Minibinder design against a DUF4250 domain-containing protein

The target is a DUF4250 domain-containing protein from Verrucomicrobiae.

Target sequence: MNLRAFETIHPDLLPGLVNTSLRNDCEDLEDLCRTHDLDQEFVEARLGELGYAYVEGLRQFRQSPINRTGDSLPLRPSTDSTSQ

Starting binder: PPVGEEEVVDMILKVNELYNKGKIDEDIIEKLKNMLKKISDDIDPDIKDALKILIRLAEEKLA

Predicted starting complex, target first:
Amino acid sequence: MNLRAFETIHPDLLPGLVNTSLRNDCEDLEDLCRTHDLDQEFVEARLGELGYAYVEGLRQFRQSPINRTGDSLPLRPSTDSTSQ
Amino acid sequence: PPVGEEEVVDMILKVNELYNKGKIDEDIIEKLKNMLKKISDDIDPDIKDALKILIRLAEEKLA
């Protein structure tokens, strides 16, 4: 998988593409960014706009609660984890 | 034979470029839908989901 044009990839496509690369092609987020010459903070920020955060123990991006509202349940995106 | 993961990823990246240039048409959407029908059952679900999302984005672009 080639992510060289990361900035041109539509954000909604990124979680699937990045998580697949982390699972199959790279060891972790740092390795992925090094391989594709990407800024790790930029990658995290881009997926963060979609509500995804990198979980080091899983080496995957997962949708996480919004920290600004504390312990409240996060807003439910319409198409994120299950198709309805 | 079923379409493999590498072929699906290549198509996603190609169509994303066309999406950015505003060059999505019904032929491209049909190609994506045909690919979705042909993908292997054991393909990475994250890639299958990415393809479904791209189809939705392309349809919205045309609407």

All structures and binding effects described here are computed, and none is measured.

The first variant changes binder A to Y at position 50 and L to Y at position 54, both in helix 3. A50 grazes target L13, and L54 rests against it. Predicted affinity falls sharply from that of the starting design, which remains the running best. The model finds no reliable bound arrangement, perhaps because two aromatic rings overfill this space.

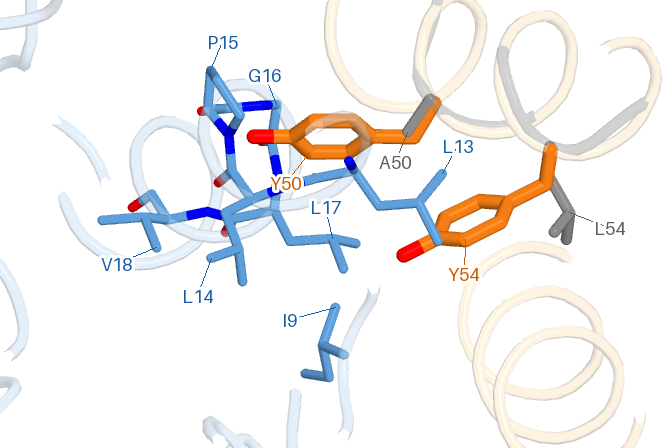
A to Y at 50 and L to Y at 54, overlaid on the earlier pose near target L13, G16 and L17, with old side chains gray, new ones orange and target residues blue. Only one of the repeated predictions is pictured each time, with dashes for its possible hydrogen bonds; the description keeps to bonds found in a majority of the models.

Next come I to W at position 12 and L to I at position 54. Binder I12, in helix 1, lies against target L17, and L54 against target L13. The predicted effect is strongly negative, and placement is again uncertain. Tryptophan's bulk or isoleucine's branching could each spoil the fit.

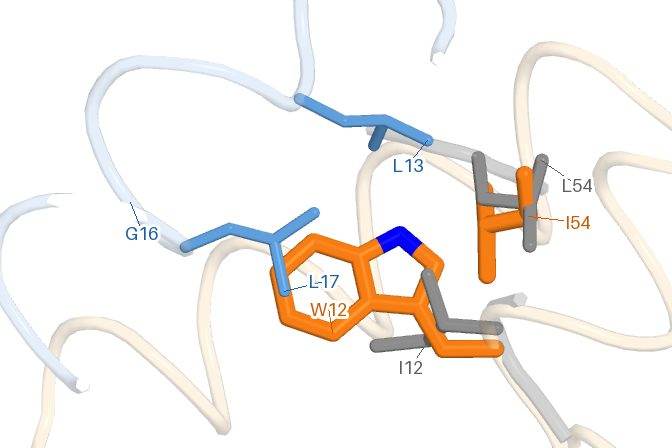
I to W at 12 and L to I at 54, near target L13, G16 and L17.

Another variant pairs L to Y at position 13, which contacts target I9, with I to A at position 47, which contacts target T20. Predicted affinity holds about level, and neither substitution is kept. The tyrosine keeps I9 and reaches target N2, L3 and L17, while the alanine stays on T20 and hydrogen-bonds to it through the backbone. The wider contact brings no net gain.

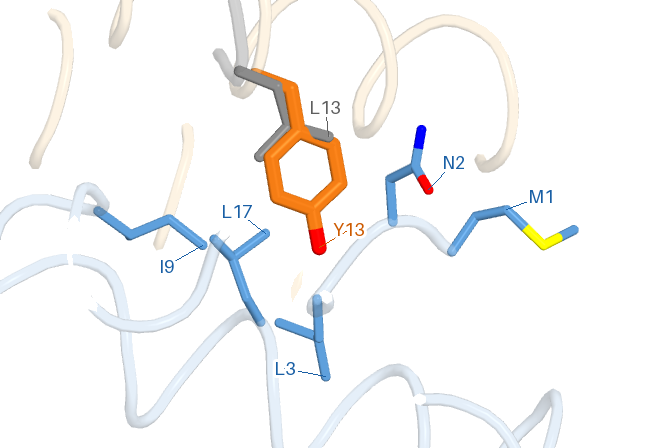
L to Y at 13, with target M1, N2, L3, I9 and L17.

A to L at position 50 is tried with L to H at position 57, where the leucine covers target H10 and L13. This variant is predicted to bind more weakly than the running best. L50 meets target L13, G16 and L17, and H57 hydrogen-bonds to target D12 but leaves L13. Binder D46 and I53 also lose contacts, so crowding at 50 or lost hydrophobic cover at 57 may be responsible.

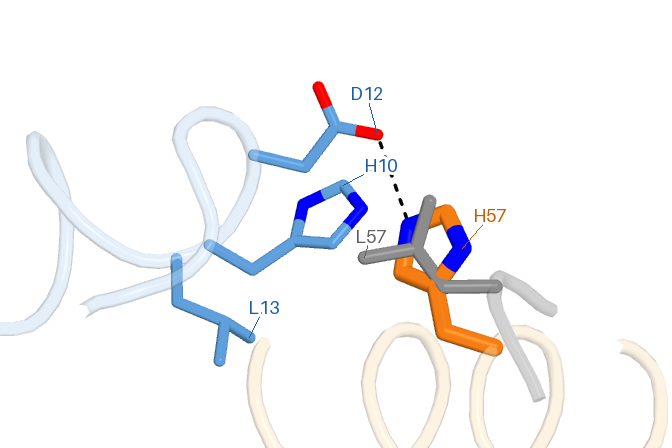
L to H at 57, with target H10, D12 and L13.

The next substitutions are E to Y at position 5 and D to N at position 46. Binder E5 hydrogen-bonds to target N24, while D46 sits on target G16 and forms a salt bridge with R23. Computed binding is essentially unchanged, so the running best stands. Y5 spreads over target M1, T20, N24 and D25, hydrogen-bonding to D25, and N46 hydrogen-bonds to target Q60. These gains may offset the lost salt bridge.

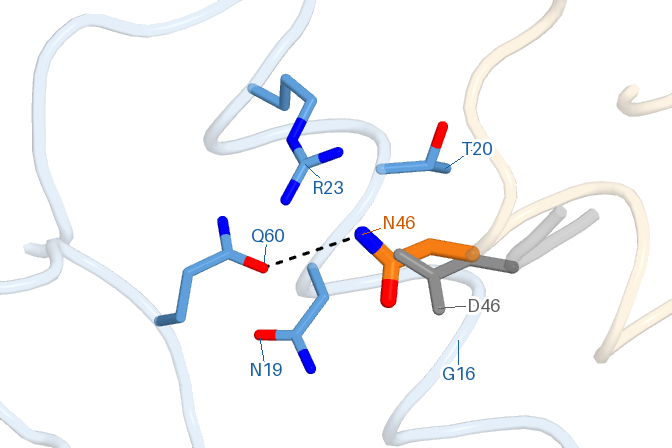
D to N at 46, with target G16, N19, T20, R23 and Q60.

N to V at position 16 replaces a helix 1 side chain that hydrogen-bonds to the backbone of target T8 and H10 and lies against I9 and L13. The substitution is computed to be unfavorable. Valine cannot make those bonds and only brushes target I9 and L13. The binder shifts, and its Y19 loses target H10, suggesting that the asparagine holds this helix in register.

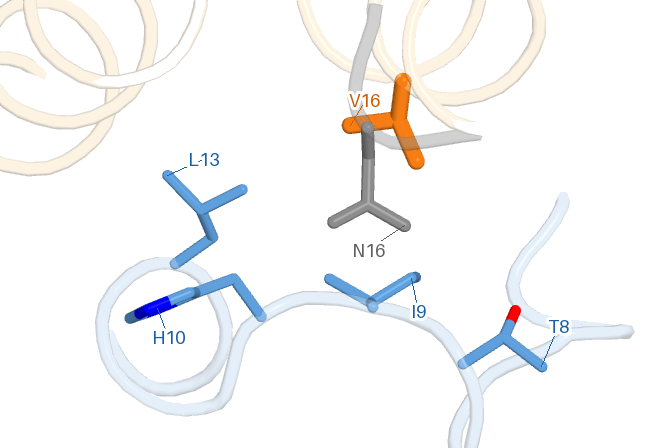
N to V at 16, with target T8, I9, H10 and L13.

Also in helix 1, E to T at position 5 is combined with V to A at position 9. E5 hydrogen-bonds to target N24, and V9 touches target M1. Predicted affinity rises, and this variant becomes the running best. T5 only skims target T20 and N24, and A9 keeps M1. Elsewhere, binder D44 and the I47 backbone gain hydrogen bonds to target T20, and D46 reaches target N19. The smaller pair may let the binder settle closer, though neither substitution can be credited alone.

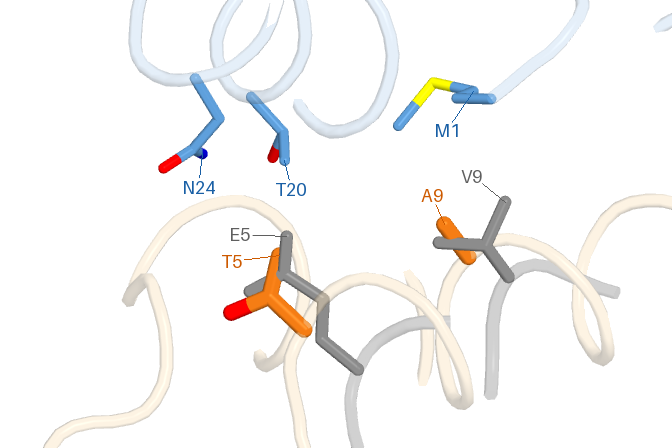
E to T at 5 and V to A at 9, with target M1, T20 and N24.

On that background come N to Y at position 16 and I to L at position 47. N16 bonds to the target backbone at T8 and H10, and I47 contacts target T20. The model makes this variant far less likely to bind. Y16 retains the backbone bonds, but binder Y19 loses target H10 and binder N20 loses its bond to T8. L47 leaves target T20 for G16. The ring may displace its neighbors, and the loss of T20 may also matter.

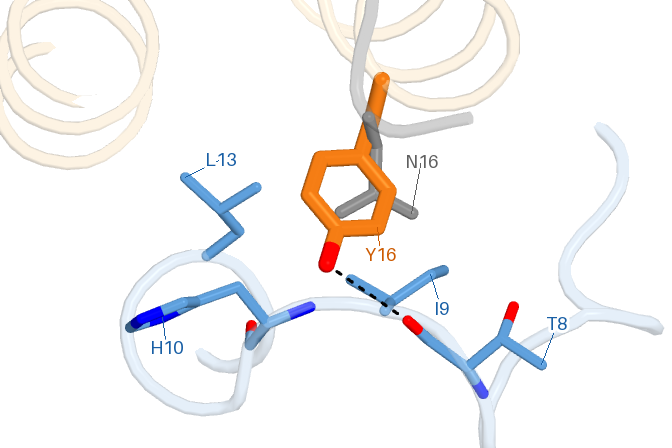
N to Y at 16, with target T8, I9, H10 and L13.

N to A at position 16 is then paired with L to N at position 57, altering the residue that binds the target's T8 and H10 backbone and one that covers its H10 and L13. The predicted effect is negative. Both new side chains make only glancing contact, so the cost probably reflects lost hydrogen bonds, lost hydrophobic packing or both.

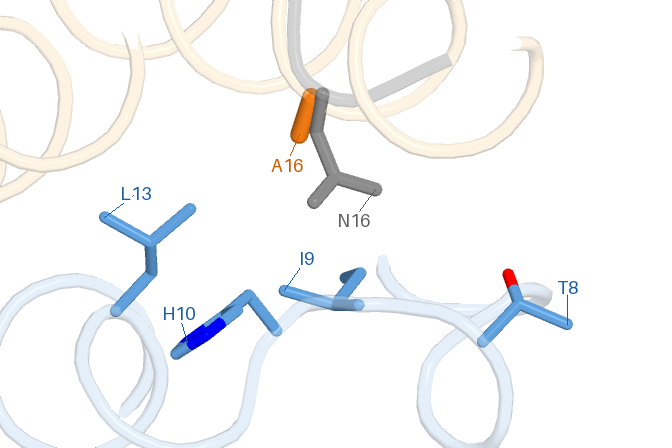
N to A at 16, with target T8, I9, H10 and L13.

I to A at position 39 alters a binder loop residue with no lasting target contact. The variant is predicted to bind more tightly and becomes the running best. Alanine makes no lasting contact either, so the contacts do not explain the gain. An effect on loop shape is possible.

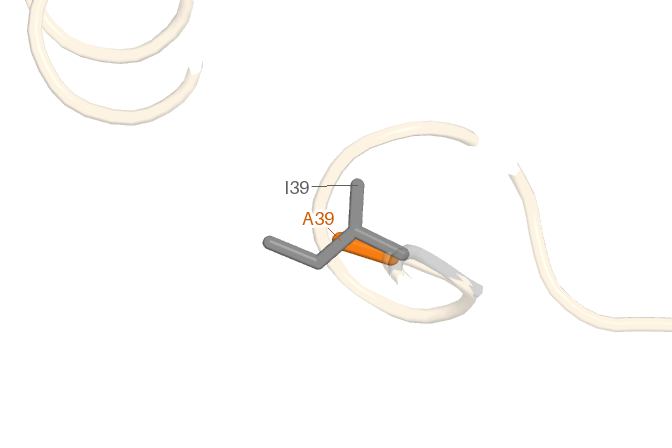
I to A at 39, with no target residue close enough to draw.

D to Q at position 44 changes a loop residue that hydrogen-bonds to target T20 and N24 and forms a salt bridge with R23. Predicted affinity falls. Glutamine still touches R23 and bonds to N24, but loses T20 and the charge pairing. A short, negative side chain appears to suit this polar patch better.

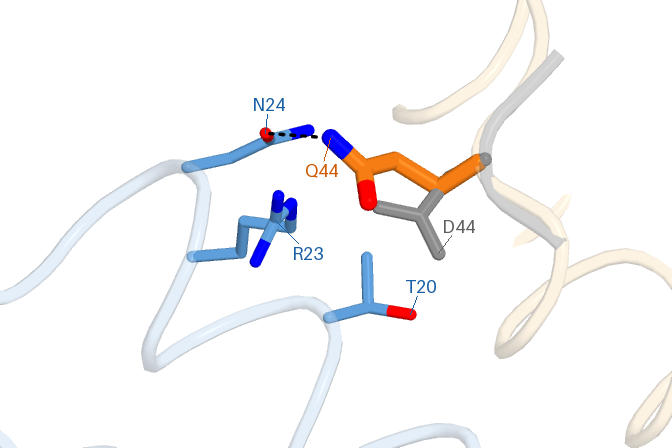
D to Q at 44, with target T20, R23 and N24.

The following variant has A to T at position 9, beside target M1, and L to P at position 54, on target L13. It is computed to be highly unfavorable. T9 adds target L17 and T20, and P54 still meets L13, but binder D44 loses its hydrogen bonds to target T20 and N24. Proline probably distorts helix 3, and threonine may undo the close seating.

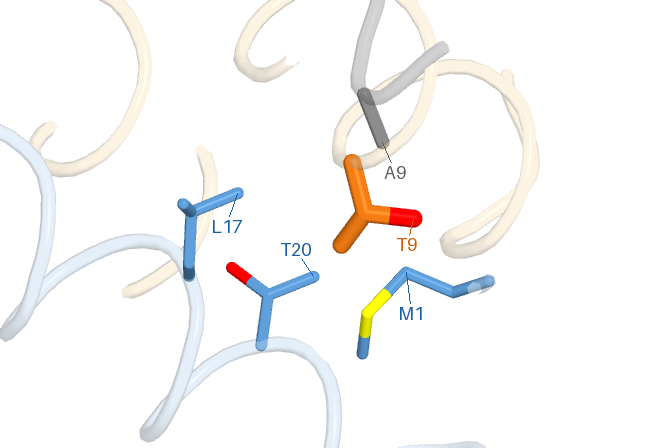
A to T at 9, with target M1, L17 and T20.

I to V at position 24 and I to V at position 43 trim binder loop residues that make no consistent target contact. The pair is predicted to bind more weakly. The valines also stay clear of the target, leaving the result unexplained by contacts, although the binder's internal packing might suffer.

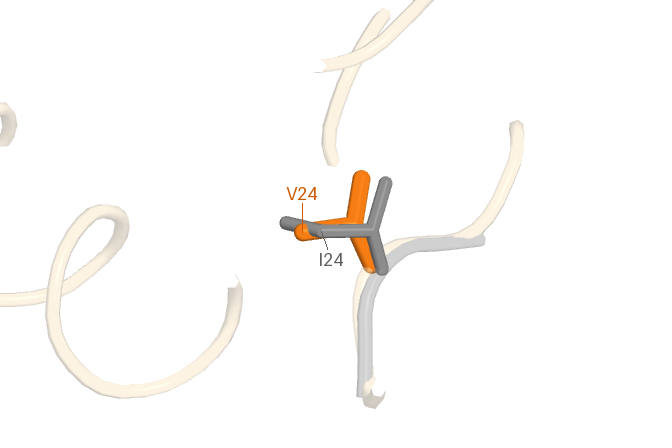
I to V at 24, with no target residue within drawing range.

A to S at position 50 accompanies L to Y at position 54. In the running best, A50 rests on target G16 and L54 on target L13. Predicted affinity drops steeply. S50 only grazes target L13, G16 and L17. Y54 keeps target L13, but binder N16 loses it. The ring may crowd this site, and serine may suit its nonpolar surroundings poorly.

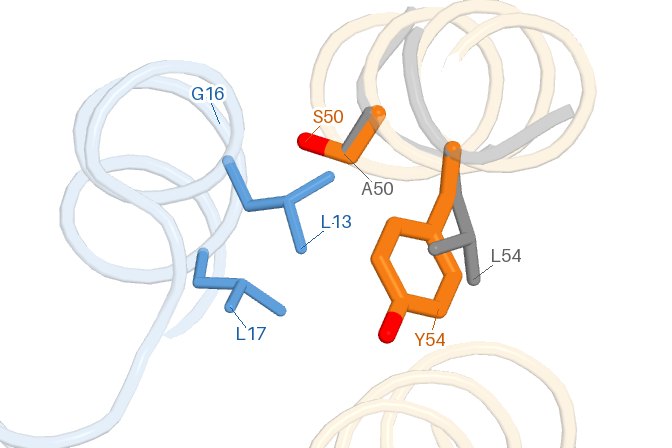
A to S at 50 and L to Y at 54, with target L13, G16 and L17.

In helix 3, P to S at position 45 is tried with R to M at position 56. P45 brushes target R23, and R56 has no regular target partner. By the model, this variant is less likely to bind. Neither replacement holds a target contact, so the interface offers little explanation.

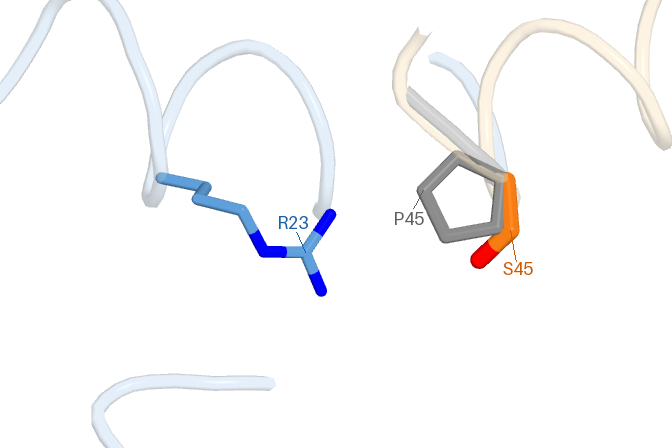
P to S at 45, near target R23.

D to M at position 44 and L to Q at position 54 replace the binder's polar link to target T20, R23 and N24 and a nonpolar contact with target L13. The predicted effect is large and negative. M44 touches T20 and R23 without hydrogen bonds or charge pairing, and binder D46 loses its own salt bridge to R23. Q54 sets an amide against the target leucine. Both sites plausibly receive mismatched chemistry.

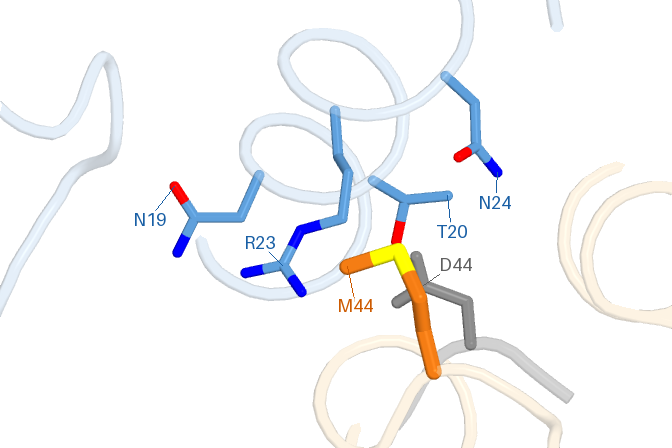
D to M at 44, with target N19, T20, R23 and N24.

I to V at position 47 shortens a residue that lies against target T20 and hydrogen-bonds to it through the backbone. Predicted affinity barely moves, and the running best is retained. Valine preserves both interactions, so the extra methyl group seems dispensable.

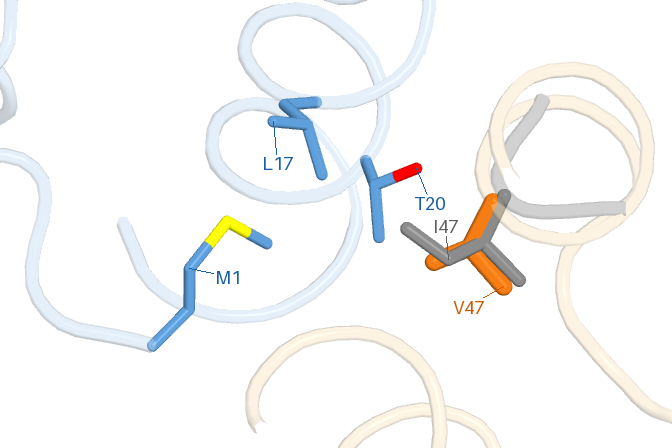
I to V at 47, with target M1, L17 and T20.

The best design overall carries E to T at position 5, V to A at position 9 and I to A at position 39. It is predicted to bind much more tightly than the starting design, with a confidently modelled interface.

Final binder: PPVGTEEVADMILKVNELYNKGKIDEDIIEKLKNMLKKASDDIDPDIKDALKILIRLAEEKLA

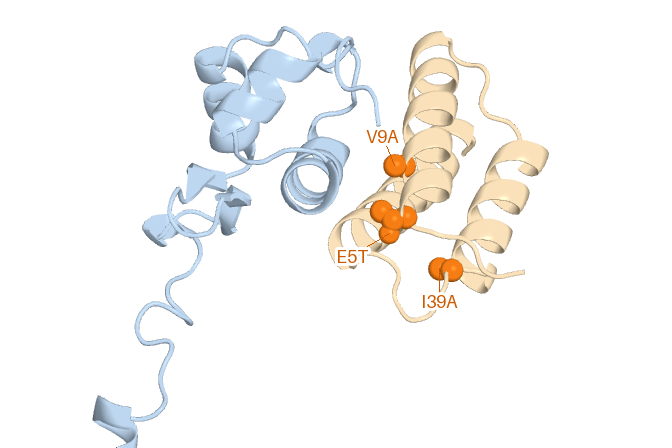
The whole final complex, with the target pale blue, the binder pale orange and side chains that differ from the start shown as orange spheres.

For this target, the predictions favor a nonpolar surface flanked by polar anchors. One anchor is binder N16, bonding to the target backbone at T8 and H10, supported by binder Y19 and N20. The other is binder D44, whose short acidic side chain engages target T20, R23 and N24, with D46 alongside. Between them, binder I53, L54 and L57 cover target L13, and I12 meets target L17. Every variant that replaces L54 fares far worse in the model, though each also carries another substitution.

The predictions also favor the small pair T5 and A9, alanine at 39, and keeping alanine at 50 opposite target G16. Position 47 accepts valine, and position 13 tolerates tyrosine when paired with alanine at 47. They argue against replacing either anchor, putting bulky or polar groups against target L13, or trimming I24 and I43 together. Added contacts alone do not reliably raise predicted affinity.